# Designing a minibinder against a phospholipase D-like protein

The target is a phospholipase D-like domain-containing protein from Nitrososphaerota, and the sequence shown may be one domain of it.

Target sequence: MTLRDLSLKREYRSDKDDLLAEFFVPCLTNCIQYDRAIEFISIKSLSTLAFGLDNITKKHAKIRLISGHRFGSSDLDMLKKIYQNGHTHRFNGNMIRDTKISHVQKMIKDFKLEIKIAIPNSELVDGSFEERIGIFRDENDDAVVFTGTSNITFDAQNRNFESIDVFTSWDDKIRTDVKIENFEKLWNNETHYVEIYDLIFAEKNNLLKYTTEWAVDKY

The binder is a 63-residue miniprotein with two helices.

Starting binder: SKKEELKKKIRAAWDEAYEALDEINEEMMETEEGSEEYKALKKEYDEVSDVWTALILGYVALM

Co-folded model of the target and the binder:
């Protein structure tokens, strides 16, 4: 099955639609590339997402994430540990044993998942990276693009009310191509007012910032 | 249709399987790594994870 074979709608909303089952899962299982720009990553959302992605995406599929540079302090500490040495650590006397986190490490080690950090670089652009876009591409060079508020989760107890707009390369090639080009420019650090760093480089050079705990609690 | 009825059942079962994985994972985090209890929970987790994956792929195959 290919992306073009899916009977996709132009809009999904939580009051009418099961976004996970009707949109995200079909696209994830039929793509070879998933690109996502989001304002920040929590370790909870990353571990839940990585578990699903590692299990349901094609073996050769690649995932690219661009995230803003602000993290909760505990999330940042965990992310450092994931990149350095595996998932089992004592955190202030407690051991971390979440097997979903092992999927994040496996995907990064296997070069299936790449994470970059977006940092606004101008006094004229005060604030954080707020882009919310996702792109699925398949072996036939067909694309599905979505925009809007979405936070994919397989956890039924943490579902959000979400709304997305969907564009496809077979119905709206011009608009889809613009979105793809914009993501490629971001990924390659070619976008004005924003600088893009490899996650490890950003961490080692103290470019990551802690957010307030109230902002972390909202996600 | 029979197809849509089956899809609905699979969708519900996939949520139940994920909930079971979360519960097993929580139990594993409270056990000593390397213990026999941990090993048994890990085996159960892996078996349910395989079922969860098969349910999702089965759902997509019926689309």
């Amino acid at each position: 099955m290919t992306l073009r074979d899916l009977s996709l709608k132009r809009e999904y909303r939580s009051d009418k639609d099961d976004l996970l089952a009707e949109f995200f899962v079909p696209c994830l299982t039929n793509c070879i590339q998933y690109d996502r720009a989001i304002e920040f990553i929590s370790i909870k959302s990353l571990s839940t997402l990585a578990f699903g992605l590692d299990n349901i995406t094609k073996k050769h599929a690649k995932i690219r994430l661009i995230s803003g540079h602000r993290f909760g302090s505990s999330d940042l500490d965990m992310l450092k540990k994931i990149y350095q040495n595996g998932h089992t650590h004592r955190f202030n006397g407690n051991m971390i044993r979440d097997t979903k986190i092992s999927h994040v490490q496996k995907m990064i080690k296997d070069f299936k998942l790449e994470i970059k950090i977006a940092i606004p670089n101008s006094e004229l652009v005060d604030g954080s990276f707020e882009e919310r876009i996702g792109i699925f591409r398949d072996e036939n060079d067909d694309a599905v693009v979505f925009t809007g508020t979405s936070n994919i989760t397989f956890d039924a107890q943490n579902r959000n009310f979400e709304s997305i707009d969907v564009f496809t390369s077979w119905d709206d090639k011009i608009r889809t191509d613009v979105k793809i080009e914009n993501f490629e420019k971001l990924w390659n650090n070619e976008t004005h007012y924003v600088e893009i760093y490899d996650l490890i480089f950003a961490e080692k050079n103290n470019l990551l910032k802690y957010t307030t705990e109230w902002a972390v609690d909202k996600y | 249709s029979k197809k849509e009825e089956l899809k609905k059942k699979i969708r519900a079962a996939w949520d139940e399987a994920y909930e079971a994985l979360d519960e097993i994972n929580e139990e594993m985090m409270e056990t000593e790594e390397g213990s026999e209890e941990y090993k048994a929970l890990k085996k159960e987790y892996d078996e349910v994870s395989d079922v969860w994956t098969a349910l999702i792929l089965g759902y997509v195959a019926l689309m």

The site combines helical target residues, including A21, V25, F51, N55, I56, T99 and K100, with loop residues such as D18, R97, D98, D155 and R159. All structures and outcomes here come from computational prediction of the interface, not from measurement.

## 1. N25D

N25D, in the binder's first helix, is predicted to stabilize the complex. The asparagine hydrogen-bonds to target D98 and the backbone of T99. Aspartate keeps the backbone bond and adds hydrogen bonding and packing with T99, which may outweigh placing a negative charge near D98. Binder Y18 now rests against target K100 instead of hydrogen-bonding to it. This design becomes the running best.

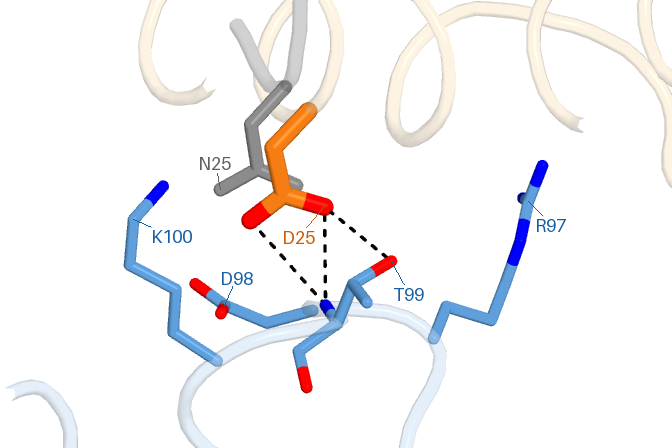
N25D near target R97, D98, T99 and K100, with the old side chain gray, the new one orange and target residues blue. Each close-up shows one of several predicted models, with close polar atoms joined by dashes; the text goes by what most predictions agree on, which may be fewer bonds.

## 2. L21E, E33Q, M63F

With L21E, E33Q and M63F, predicted affinity decreases sharply, and no reliable binding pose emerges. In the running best, binder L21 lies against target F51, M63 meets P26, and E33 only grazes R97. A charged glutamate would suit the F51 ring poorly, though any of these edits could be responsible. All are discarded.

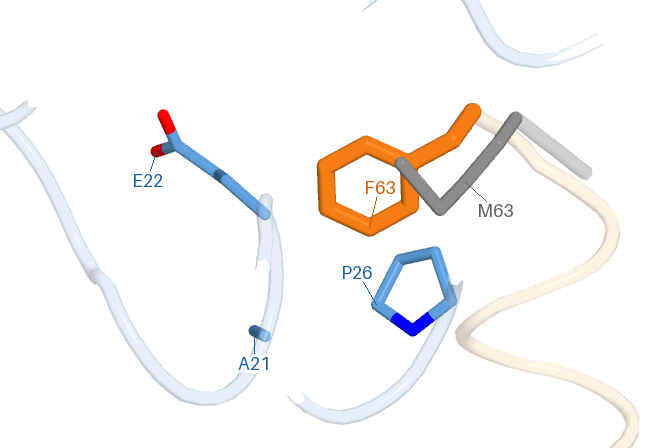
M63F overlaid on the earlier pose, near target A21, E22 and P26.

## 3. Y59F

Y59F, in the second helix, is predicted to be harmless but brings no gain. Either ring covers target A21, suggesting that the hydroxyl contributes little. Binder W52 loses touch with target N55 at no evident net cost. The running best stands.

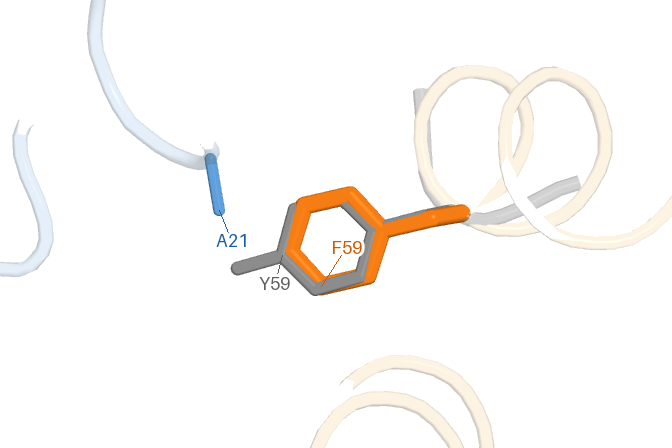
Y59F beside target A21.

## 4. T53N

T53N is predicted to destabilize the complex. The threonine only brushes target N55, whereas asparagine bonds to its backbone and presses against N55 and I56. Elsewhere, however, binder Y18 loses its packing with target K100, and binder Y45 its packing with T99. The local gain may come at the expense of the wider fit, and T53 stays.

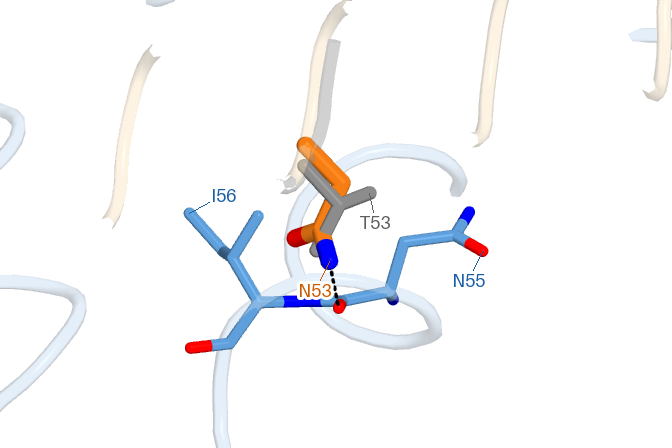
T53N beside target N55 and I56.

## 5. D15E, M28L, V60I

Together, D15E, M28L and V60I are predicted to be very harmful, leaving the binder's placement uncertain. Beforehand, binder D15 forms a salt bridge with target R159 and touches A156, M28 skims T99, and V60 sits at the fringe of the patch around V25 and P26. Each edit preserves chemical character while altering shape, and these contacts do not identify the cause. None is kept.

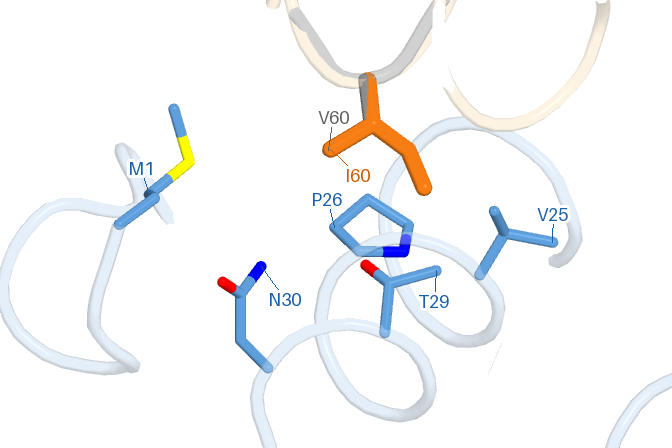
V60I overlaid on the earlier pose, near target M1, V25, P26, T29 and N30.

## 6. L21N, Y59W

Combining L21N with Y59W is predicted to destabilize the complex severely, with no dependable pose. Asparagine puts a polar amide where leucine meets target F51, and tryptophan may be too bulky for the space beside target A21. Either could explain the loss, and both are dropped.

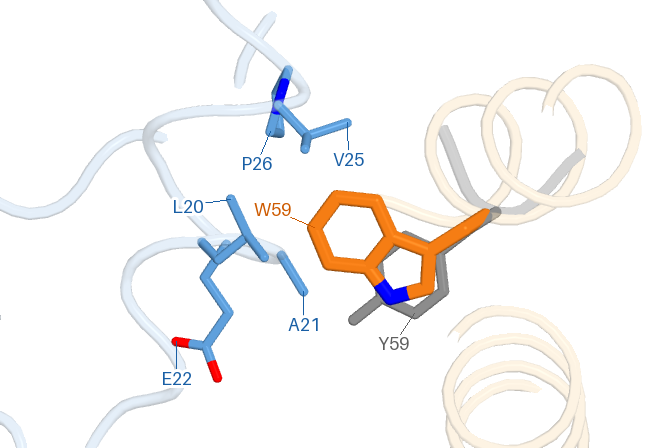
Y59W overlaid on the earlier pose, near target L20, A21, E22, V25 and P26.

## 7. I56H, Y59W

For I56H with Y59W, predicted affinity again decreases steeply, and the pose is unresolved. Binder I56 makes a nonpolar contact with the target's own I56, which a polar histidine may not reproduce. Y59W, over target A21, is shared with design 6 and so is suspect, but it is never tested alone. The running best is unchanged.

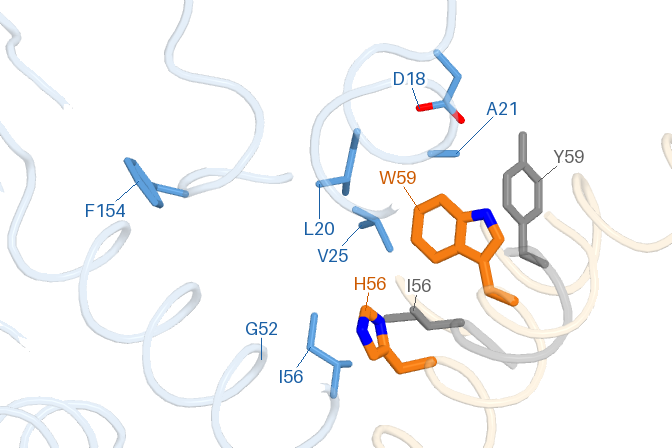
I56H and Y59W with target D18, L20, A21, V25, G52, I56 and F154.

## 8. Y18F, I56V, G58S

Y18F, I56V and G58S together are predicted to be helpful. Binder F18 keeps the tyrosine's contacts with target T48, F51, K100, F154 and D155, shedding a hydroxyl that no longer bonds to K100. The smaller V56 touches target V25 as well as I56, while position 58 makes no lasting contact with either side chain. Binder T53 gains a hydrogen bond to target N55, although binder D25 loses its packing with T99.

A better nonpolar fit is plausible, but no single edit can be credited. All three enter the running best.

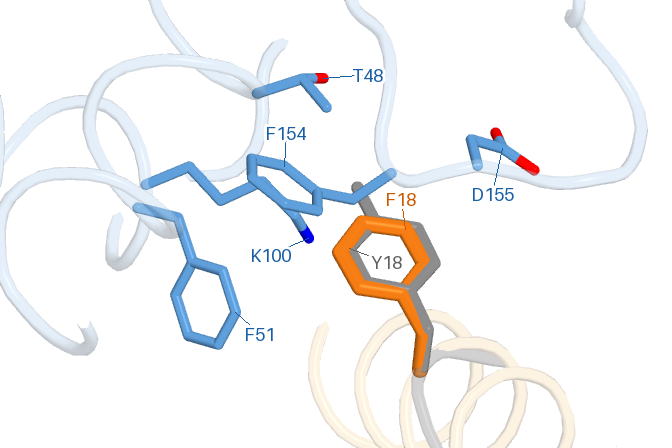
Y18F among target T48, F51, K100, F154 and D155.

## 9. S35G, Y59F

With S35G and Y59F, predicted affinity increases. Position 35, in the loop between the binder's helices, has no sustained target contact before or after, and F59 still covers target A21. Target R97 now meets binder E33, giving up its packing with D25 and its salt bridge with E26. Binder D25 again lies near the like-charged target D98.

Y59F alone is neutral in design 3, so glycine may help by letting the loop settle differently. The background has changed, however, and S35G is not isolated. Both edits are carried forward.

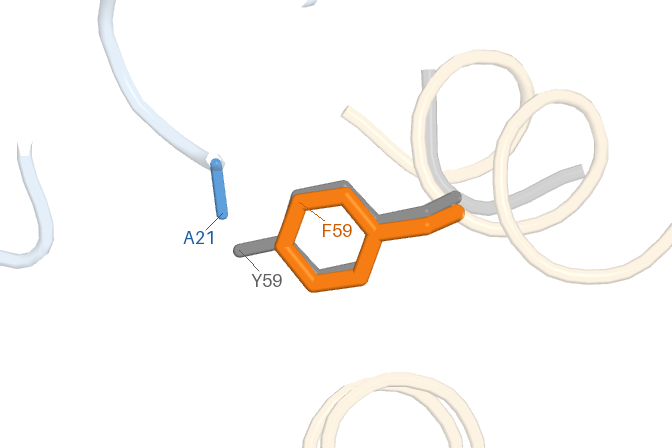
Y59F next to target A21.

## 10. Y45V

Y45V is predicted to destabilize the complex strongly. The tyrosine reaches from the second helix to target T99, whereas valine makes no persistent target contact. Farther away, binder D15 loses both its salt bridge with target R159 and its contact with A156. This suggests that Y45 helps seat the whole binder, and it is retained.

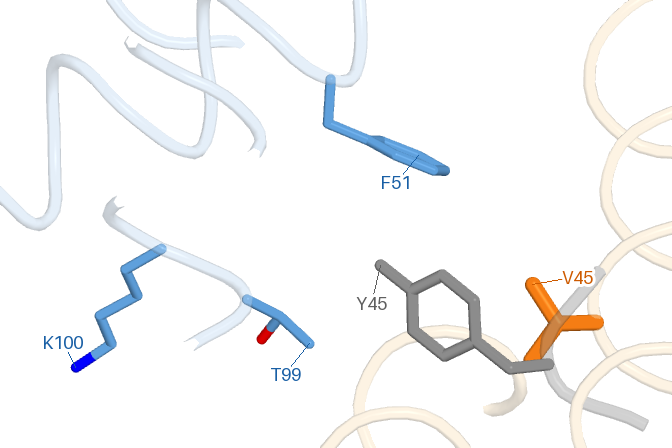
Y45V near target F51, T99 and K100.

## 11. D15E, M28Q, Y45W

The combination of D15E, M28Q and Y45W is predicted to be very harmful. Binder E15 preserves the contacts with target A156 and R159, but Q28 loses the backbone hydrogen bond that M28 makes to R97. W45 leaves target T99 for F51 and H103, and binder D25 loses its hydrogen bond to T99. As in design 10, a weaker hold on T99 may be costly, though the edits cannot be separated. All are set aside.

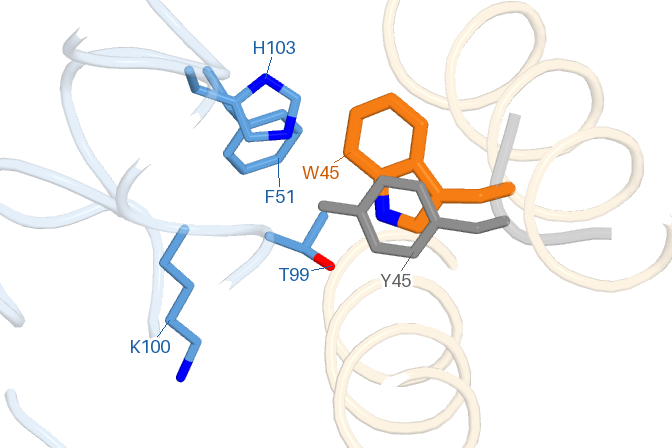
Y45W near target F51, T99, K100 and H103.

## 12. L21V, E26D, K42L

L21V, E26D and K42L leave predicted affinity about the same. Valine still reaches target F51, position 26 remains without a regular partner, and L42 just grazes T99. Binder Y45 gains contact with target F51 and a hydrogen bond to H103, while binder E33 parts from R97. The running best stands.

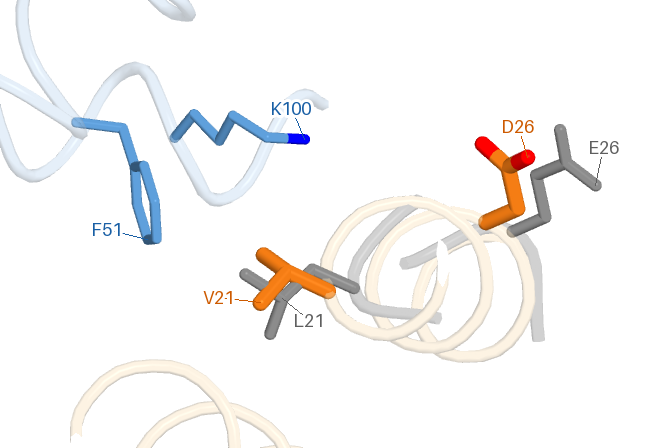
L21V and E26D, with target F51 and K100.

## 13. R11L, D22S, Y38N

R11L, D22S and Y38N are predicted to destabilize the complex greatly, and no trustworthy pose is found. The edits remove the charges behind the salt bridges from binder R11 to target D18 and from binder D22 to target K100. Binder Y38 has only marginal contact with R97. Lost charge pairing is a likely cause, although the individual effects are unknown. The edits are rejected.

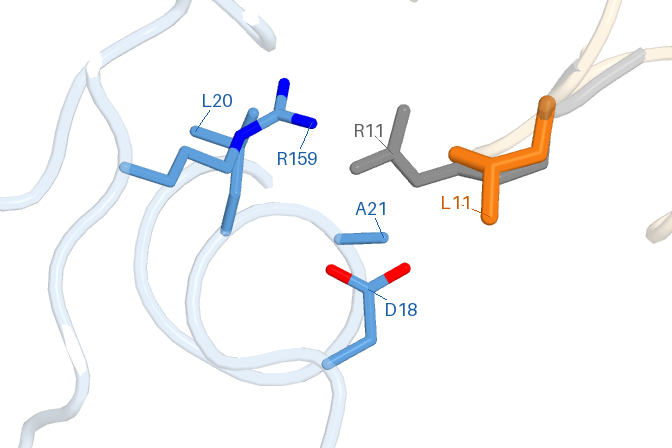
R11L overlaid on the earlier pose, near target D18, L20, A21 and R159.

## 14. L21V

On its own, L21V is predicted to be harmless. Valine keeps the contact with target F51, which binder Y45 now also touches, while binder E33 leaves R97. Considered alongside designs 2 and 6, this suggests that nonpolar character matters more here than length. With no gain, L21 stays.

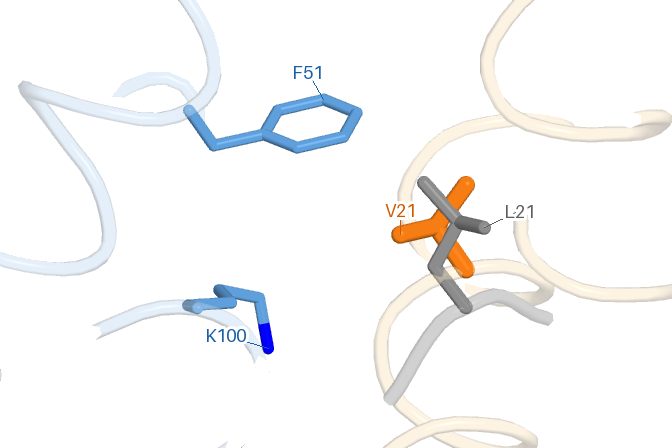
L21V near target F51 and K100.

## 15. E26D, E30A

Predicted affinity is essentially unchanged by E26D and E30A. Neither first-helix position engages the target consistently, before or after, which probably explains the tolerance. Binder K42 gains packing and Y45 a hydrogen bond with target T99, without net benefit. Neither edit is adopted.

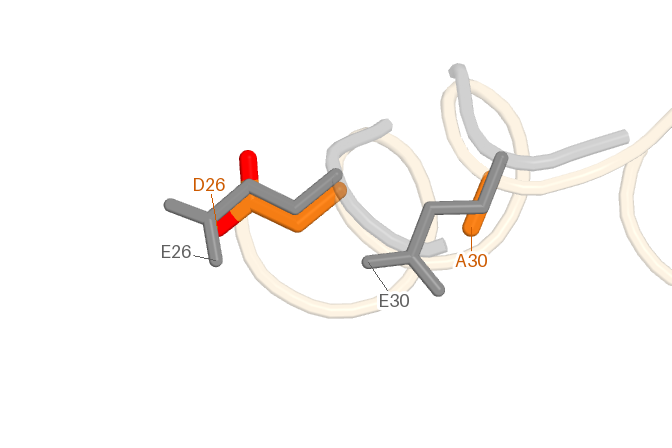
E26D and E30A, with no target residue close enough to be drawn.

## The best design

Design 9 is the best overall, carrying Y18F, N25D, S35G, I56V, G58S and Y59F. Its interface is modelled with confidence, and its predicted affinity is far higher than that of the starting binder.

Final binder: SKKEELKKKIRAAWDEAFEALDEIDEEMMETEEGGEEYKALKKEYDEVSDVWTALVLSFVALM

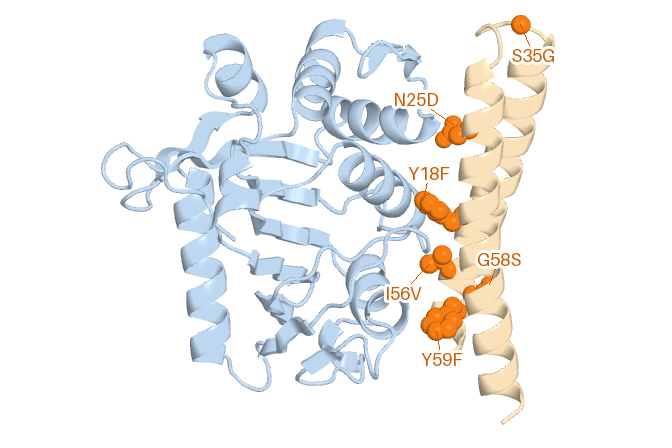
The final complex, with the target pale blue, the binder pale orange and side chains that differ from the start as orange spheres.

## What this target wants from a binder

The predictions favor a nonpolar center. Binder F18, W52 and leucine or valine at position 21 gather around target F51, while binder W14, V56 and F59 cover the patch formed by target A21, V25 and I56. Tyrosine also serves at position 59.

Around this center, the favored design pairs charges: binder R11 with target D18, binder D15 with target R159, and binder D22 and D25 with target K100. Aspartate at position 25 and tyrosine at 45 hold target T99, and threonine at 53 meets N55.

The predictions argue against Y45V and T53N individually. With less certainty, because the edits come in groups, they disfavor polar residues at 21 or 56, tryptophan at 45 or 59, and removing the charges at 11 and 22. An added contact is worth little if the binder loses its fit elsewhere.